# A nanobody on the surface of RecF

The surface this nanobody covered on RecF, the DNA replication and repair protein of Pseudoalteromonas atlantica, was mostly helical, with contributions from loops and a strand. It mixed aromatic and aliphatic patches with positively charged lysines and arginines.

The target sequence: MKLDSVQIRNLRNLQHVTFKPSHGVNFILGINGSGKSSILEAIHYLGFGRSFRTSKHKNVIQNEQESFTVFCECLEDSTTQRLGLSRSINDTVSVSINGIKGNKVSDLVSLLPVQIFTPQSSDILLGAPKLRRKYIDWCLFHVEHSFLTCSNAYSRLLKHNNALCRKQQVGYANPQRVYWTDLLAQYGSELTEFRNAMMTRLIPLITSNLAQFLPEFCVEISYYRGWEKGLELNEALTKSADRDYKNGYISVGPHKADVRFKISGKPAQEVLSRGQLRMLVAALQLATTQCLMSYTQKTCIFLLDDVGAELDAAKREVFIDRLLESNTQLFVTAIEEHQLEFIDKYQNKKMFHVEHGQVREES

The starting nanobody: EVQLVESGGGLVQPGRSLTLSCAASGFSFNWYDYSWYRQAPGKQRELVAWIIGDSTWYIDSVKGRFTISRDNAKNSIYLQMNSLRPEDTALYYCAAETIDWFSGEVSMDYWGQGTQVTVSS

Modelled complex:
């Protein structure tokens, strides 16, 4: 689905904003502090149920307000869909789908695949393995119907098994520990199969994109599943059991997985400049967009925050062109119009100006 | 004011059936995933069944005999227990949890006070 209208209330400096985006590319111009990134944050909230800027929902709510709300209208098969999310200071989240409340966040976000490219997007490469697992799992969530159920089962079983490890650490053994460990292994093996299959799909796409974005490098991409090669997961869990009980947590499994990027045997983040790391991230995110379109025919909403600071002019144009070829709806922020000199070639576009939390469409 | 209230327990003979109910109030019922736990005297609390969306799961000892279900209109979760055995004797608890779709972080555990099931001749 693509956004036909967006309504934002009490989100940071955005008290009440309404605008009607193009289904193609939407350019959002404004000085720093005007509210342009807050517009992206609102759309991101519809697609993730969380902010890309903060983990603290109270920081997203406008000062002295009880909650924020984001609402949109989308067109699907000549039928208008109405989607909304509200979050309060007391952490009450409300999801509305076509006027019906009580939906899960996962019900909403499955309808609106959203990706974001920000100045901080290099953290996928520089940060902890959890960020690279989220990269794969985002794609699995939108492409594989049974992924969420498997992932949730694994998470619940991991919490249970970690609690058993802590009780064993202080002398309270559970006689059914082998049963719970075997069940964790069953779901962990299934989760790993999903991720291996997804990596098989993504690696050729990433490699193809890197030939355009970083032609001077050969990036080796591999998936570490989170335990020793040559063992089944139940064997690995048995082998680590004494250590895990002593330490109070499960130390092997898909919750320890990683995606590794190497150039000539070295981690790519040790070889590439910051600008080159951003191009690697762009190639990764283009690959998930391509995968989503190829397997589901779903439209991705893609958010480019501060594009002028992050990419040179030629790379910006190539990235935007490749995203539009994948039937994406784009939202691009910039400080000054000259950073977007290439935009005249796009026919399906809109320009918005943001000043002091107010949005005006350029005619 | 979140409450989970179990009912339907009792004393029954082996091979008989019981239906446990869990009424939820004080929160958006559809927001949570639900599970049944049980605790036999002198034993640790164990997970029996869960329902996540439309998907159900059971421990092996009750698979084929127990059925978990939910009724969104009544804000209630059920455990149909057939072919009861003495080893099913326990205090049965209903639980509600959320799992973040993106991080997989499990948050909020709400528990009922439990309903007793006793299976003896």
């Amino acid at each position: 689905m693509k956004l036909d209208s967006v309504q934002i209330r009490n989100l940071r400096n955005l008290q009440h904003v309404t605008f009607k985006p193009s289904h193609g590319v939407n350019f959002i111009l404004g000085i720093n502090g005007s509210g342009k990134s807050s517009i992206l944050e609102a759309i991101h909230y519809l697609g993730f149920g969380r902010s890309f800027r903060t983990s603290k929902h109270k920081n997203v709510i406008q000062n002295e307000q009880e909650s924020f709300t984001v609402f949109c209208e989308c067109l699907e098969d000549s039928t208008t869909q109405r989607l909304g999310l509200s979050r309060s200071i007391n952490d009450t989240v409300s999801v509305s789908i076509n006027g019906i409340k009580g939906n899960k966040v996962s019900d909403l976000v499955s309808l609106l695949p959203v990706q974001i490219f920000t100045p901080q997007s290099s953290d996928i490469l520089l940060g902890a393995p959890k960020l690279r697992r989220k990269y794969i799992d985002w794609c699995l969530f939108h492409v594989e119907h049974s992924f969420l159920t498997c992932s949730n089962a694994y998470s619940r079983l991991l919490k249970h098994n970690n609690a058993l490890c802590r009780k064993q650490q202080v002398g309270y053994a559970n006689p059914q520990r082998v049963y719970w460990t075997d069940l964790l292994a069953q779901y962990g093996s299934e989760l790993t199969e999903f991720r291996n299959a997804m990596m098989t799909r993504l690696i050729p796409l990433i490699t193809s994109n890197l030939a355009q974005f970083l032609p001077e490098f050969c990036v080796e991409i591999s998936y570490y599943r989170g335990w020793e090669k040559g063992l089944e997961l139940n064997e690995a869990l048995t082998k680590s059991a004494d250590r895990d009980y002593k330490n109070g947590y499960i130390s092997v499994g898909p919750h320890k997985a990683d995606v590794r990027f190497k150039i000539s045997g070295k981690p790519a983040q040790e070889v590439l400049s910051r600008g080159q790391l951003r191009m690697l991230v762009a190639a990764l995110q283009l690959a998930t967009t391509q995968c989503l379109m190829s397997y589901t025919q779903k439209t991705c909403i893609f958010l480019l925050d501060d594009v002028g600071a992050e990419l040179d002019a030629a790379k910006r144009e190539v990235f935007i062109d490749r995203l539009l070829e994948s039937n994406t709806q784009l939202f691009v922020t910039a400080i000054e119009e000259h950073q977007l000199e290439f935009i005249d070639k796009y026919q399906n576009k809109k320009m918005f100006h943001v000043e002091h939390g107010q949005v005006r469409e350029e005619s | 004011e979140v409450q989970l209230v179990e009912s339907g327990g009792g004393l029954v003979q082996p091979g008989r059936s019981l239906t446990l109910s869990c009424a939820a109030s004080g929160f958006s019922f559809n927001w949570y995933d639900y599970s049944w736990y049980r605790q036999a005297p002198g034993k640790q609390r164990e997970l029996v069944a869960w329902i996540i969306g439309d998907s159900t799961w059971y421990i092996d000892s009750v698979k084929g005999r127990f059925t978990i279900s939910r009724d969104n209109a009544k804000n209630s979760i059920y455990l149909q227990m057939n072919s009861l055995r003495p080893e099913d004797t326990a205090l049965y608890y209903c639980a509600a949890e959320t799992i973040d779709w993106f991080s997989g972080e499990v948050s909020m555990d709400y528990w009922g006070q439990g309903t007793q099931v006793t299976v003896s001749s």

Every structure and binding effect here came from computation, and none was measured. Residues are numbered sequentially along each chain, without an antibody scheme.

At the outset, the nanobody's CDR1 loop lay against target V93 and G102 to V105, while CDR2 covered target R156, L157 and W180. CDR3 set W101 and F102 against target F48 and its neighbors. Each round made one or two swaps in the template, meaning the best design so far.

## CDR3 and the edge of CDR1

Round one, S103Q in CDR3, ranked worse. The serine had only grazed target R50 and K134, whereas the longer glutamine rested on target V105. Binder E97 also lost its salt bridge to target R156, so accommodating glutamine may have disturbed the loop.

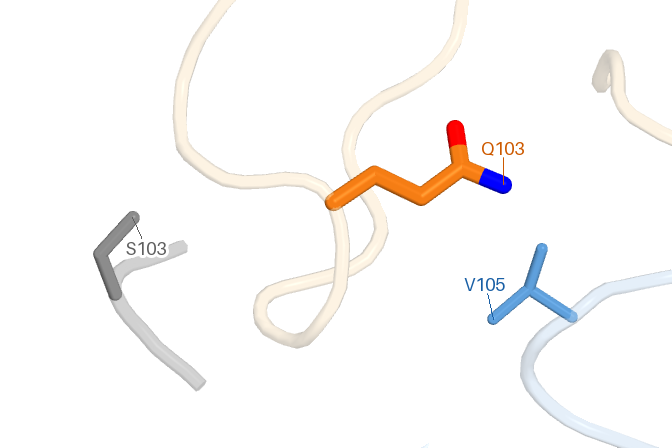
S103Q beside target V105, with the old binder laid onto the new pose, the old side chain gray, the new one orange and target residues blue. In every panel, a dashed line is a polar contact in that particular model; some don't hold up in repeat predictions, and the text doesn't count them.

Round two put S28V into CDR1, and the ranking hardly moved. Serine had no lasting partner, and valine merely brushed target V93. Contacts elsewhere came and went, and the starting design remained the template.

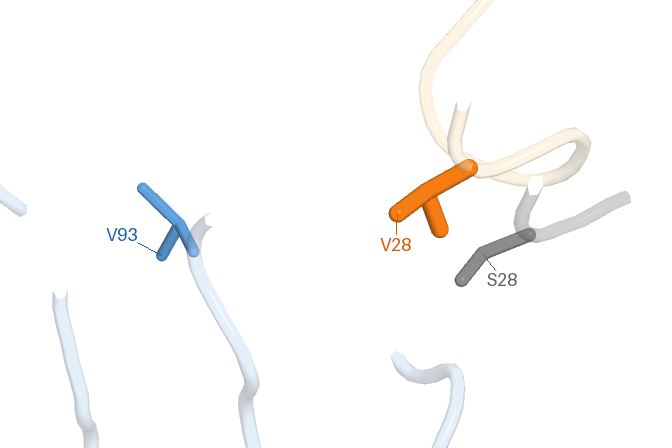
S28V beside target V93.

At the same position, S28N ranked better in round three and became the template. Asparagine made only light contact with target V93 and G102. Farther off, the binder's framework gained hydrogen bonds from Y37 to target R156 and from the R45 backbone to target K167, while CDR2 lost some packing. The benefit may therefore have been indirect.

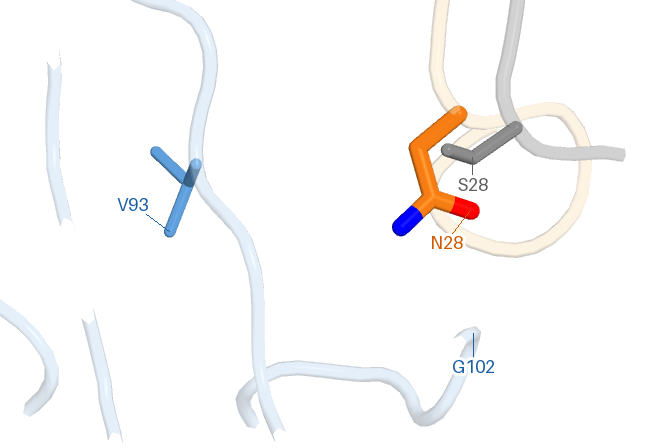
S28N with target V93 and G102.

Round four's swap, S103E in CDR3, was predicted to destabilize the complex greatly and was dropped. Where serine had scarcely reached the target, glutamate formed salt bridges with R50, K130 and K134. Yet binder Y37 lost its hydrogen bond, and binder D33 switched its salt bridge from target K104 to R156. As with glutamine, a long side chain here may have cost more elsewhere than it gained locally.

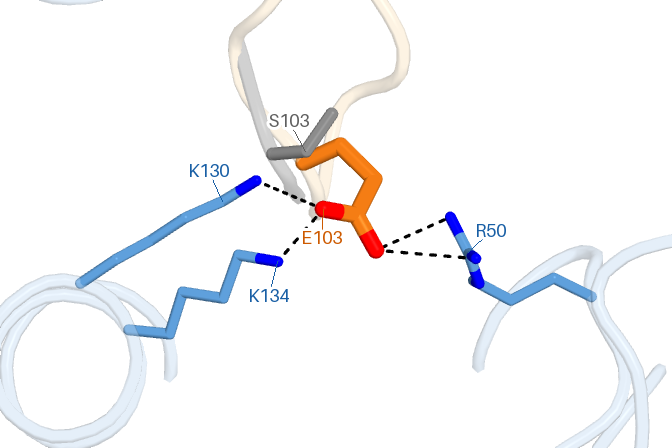
S103E with target R50, K130 and K134.

## CDR1 against the target backbone

In round five, W31D left the ranking about level, so the template stayed. Tryptophan had covered target V93, V95 and V105 and hydrogen-bonded to the backbone of N103. Aspartate replaced all that with a hydrogen bond to the target's V105 backbone, which suggested that the big ring was dispensable.

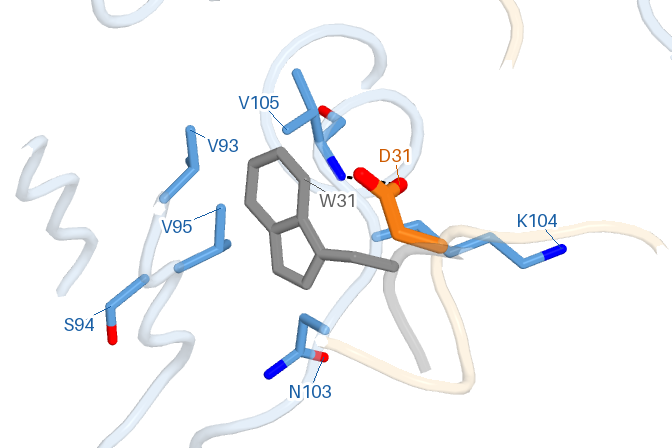
W31D with target V93 to V95 and N103 to V105.

Round six tried W31E, which was predicted to stabilize the complex and was carried forward. Glutamate also traded the ring's contacts for a hydrogen bond to the target's V105 backbone, but it packed against that valine as well. Its extra methylene may have let it reach the backbone without costing the binder's Y37 and Q44 contacts, which the aspartate variant had lost.

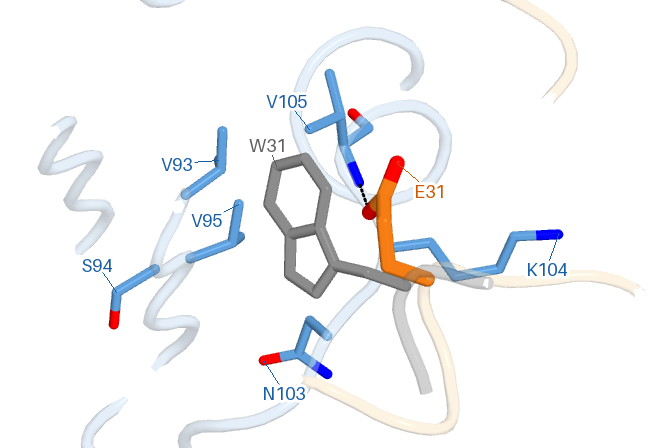
W31E with target V93 to V95 and N103 to V105.

## CDR2 and CDR3 around the target's R156 helix

Round seven paired D100Y with M108D in CDR3 and ranked far worse. Binder D100 had made a salt bridge to target R50, and M108 had lightly touched target R156 and K159. Neither replacement found a steady partner, and the nanobody shifted on the surface. Losing the bridge was a plausible cost, but the two swaps could not be judged separately, and neither was kept.

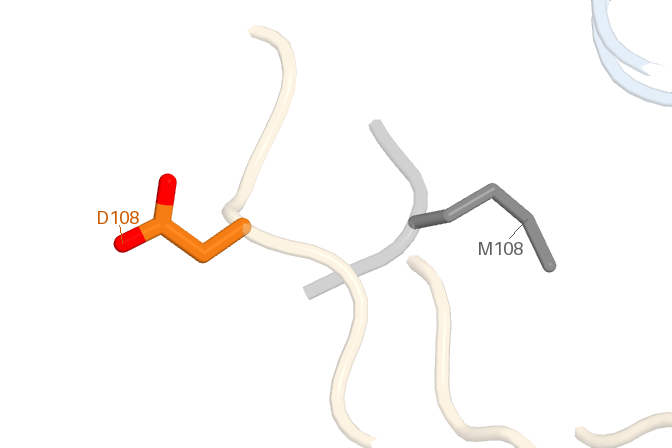
M108D, with the old binder laid onto the new pose and no target residue near enough to draw.

The CDR2 swaps W50D and I52F came together in round eight and ranked worse, leaving the template unchanged. Tryptophan had lain against target R156 and L157, while aspartate offered only a salt bridge to the arginine. At binder position 52, phenylalanine kept target R156 and exchanged N152 for A153. Charge pairing may have been a poor substitute for nonpolar cover, though the bulkier F52 could also have been responsible.

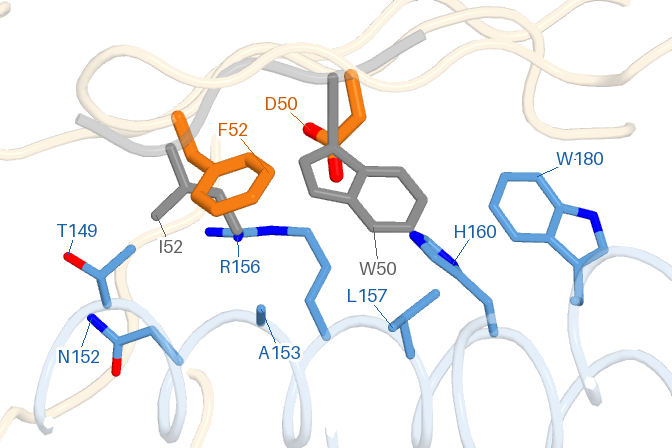
W50D and I52F among target residues including N152, A153, R156 and L157.

A large predicted destabilization followed W50V and V106Q in round nine, and both were discarded. Valine at binder position 50 lost target L157 and scarcely reached R156. In CDR3, V106 had nestled against target S155, R156 and K159, with its backbone hydrogen-bonded to K159, and glutamine held none of these. The pair thus stripped packing from two places along one helix.

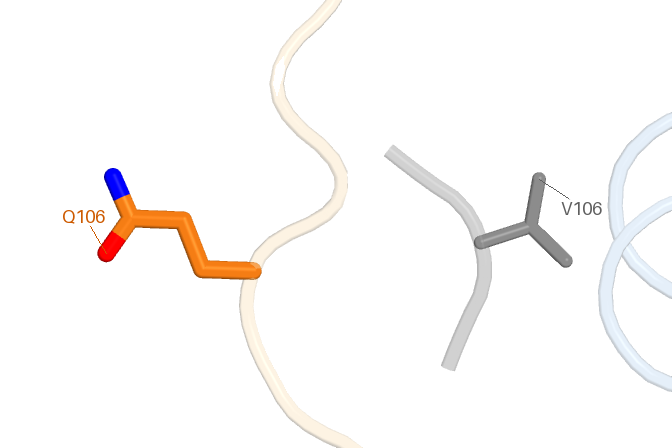
V106Q, with the old binder laid onto the new pose and no target residue within drawing range.

Round ten combined W50F with S103T, ranked better and gave the next template. Phenylalanine preserved the contacts with target R156 and L157 and added W180. Threonine settled against target K134, which serine had only skimmed. A compact ring and an added methyl group could each have improved the fit, so the credit belonged to the pair.

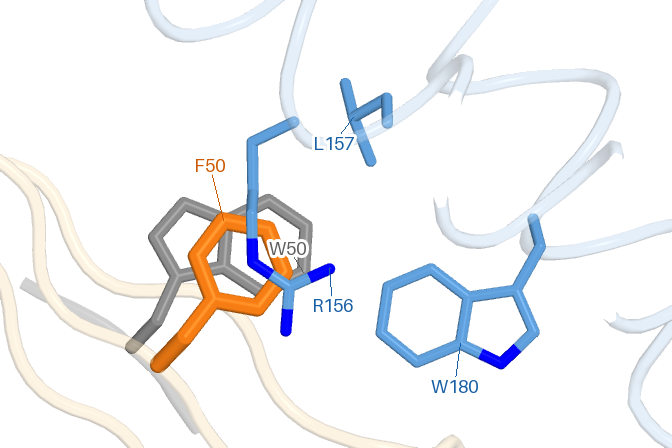
W50F with target R156, L157 and W180.

## Where CDR2 meets the framework

With I59A in CDR2, round eleven ranked better, and the alanine was kept. Isoleucine had leaned on target W180, whereas alanine only grazed Q176, Y179 and W180. However, nearby binder S61 gained side-chain and backbone hydrogen bonds to target Q176, and binder D33 gained a salt bridge to target K104. Trimming the side chain perhaps let the neighboring framework sit closer.

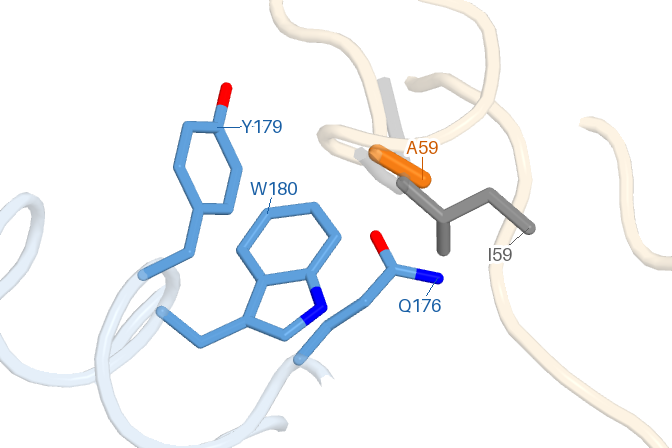
I59A with target Q176, Y179 and W180.

Round twelve, F50Y, made no appreciable difference to the ranking, and phenylalanine stayed. Tyrosine held target R156 but not L157, and CDR1 lost contacts with target G102 and V105. The contacts did not explain why those losses cost so little.

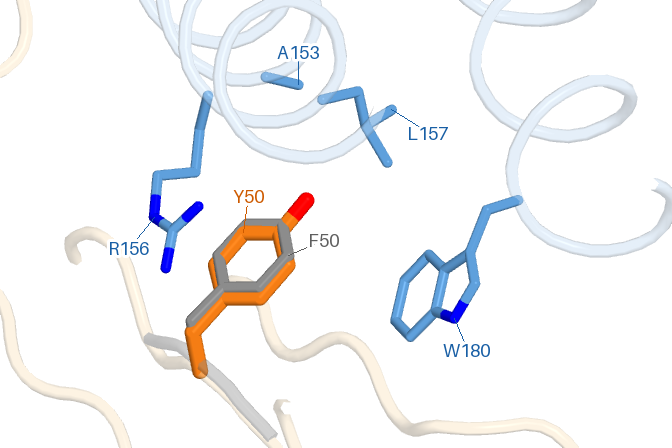
F50Y with target A153, R156, L157 and W180.

## CDR3 and the target's positive charges

E97Q removed a CDR3 charge in round thirteen and ranked about even with the template, which was retained. Glutamate had packed against target R156 and formed a salt bridge with it, while glutamine made only glancing contact. A new hydrogen bond from binder S35 to that arginine may have compensated.

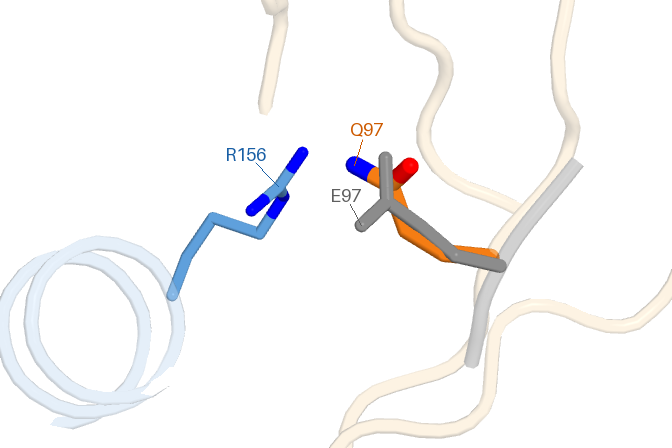
E97Q beside target R156.

Round fourteen added a charge with T103D, and predicted stability was essentially unchanged, so threonine remained. Aspartate kept the packing against target K134 and gained a salt bridge to R50, while binder D33 and D60 lost their contacts with target K104 and Q176, respectively. Glutamate had fared badly here in an earlier template, so length seemed to matter more than charge.

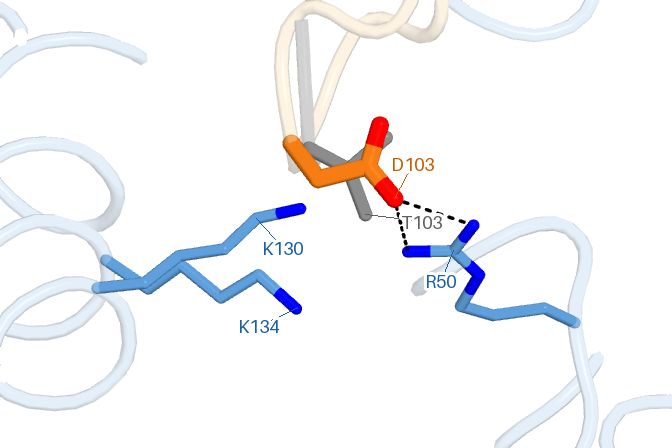
T103D with target R50, K130 and K134.

## The whole interface

The best design came from round eleven. It carried S28N, W31E, W50F, I59A and S103T, and ranked far better than the start.

Its sequence: EVQLVESGGGLVQPGRSLTLSCAASGFNFNEYDYSWYRQAPGKQRELVAFIIGDSTWYADSVKGRFTISRDNAKNSIYLQMNSLRPEDTALYYCAAETIDWFTGEVSMDYWGQGTQVTVSS

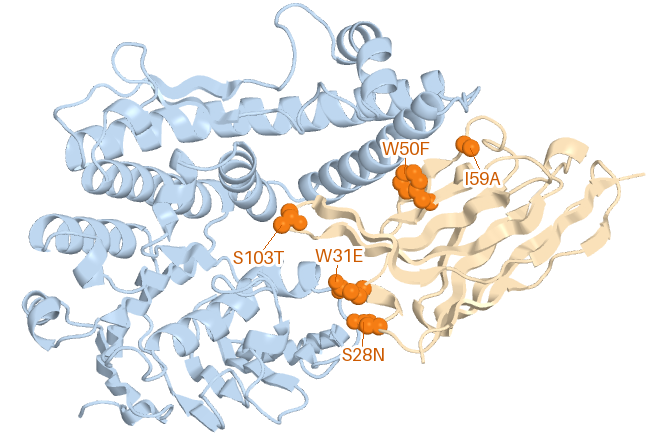
The final complex, with the target pale blue, the binder pale orange and side chains that differ from the start as orange spheres.

In this confidently modelled interface, the target helix bearing R156 met binder Y37, F50, I52, E97 and V106. Binder W101 and F102 covered the aromatic patch of target F48, W138 and F141, although no swap tested those two positions. CDR1 hydrogen-bonded to the target backbone at G102 and V105, and binder D60 and S61 held target Q176.

On the binder, the predictions favored asparagine at 28, glutamate at 31, an aromatic ring at 50, a small side chain at 59 and a short one at 103. They disfavored long polar side chains at 103. On the evidence of paired swaps only, they also argued against removing the ring at 50 or giving up D100 and V106. Despite the target's many positive charges, extra salt bridges were no dependable gain, and the predictions leaned toward side chains sized to fit while preserving the packing and hydrogen bonds around them.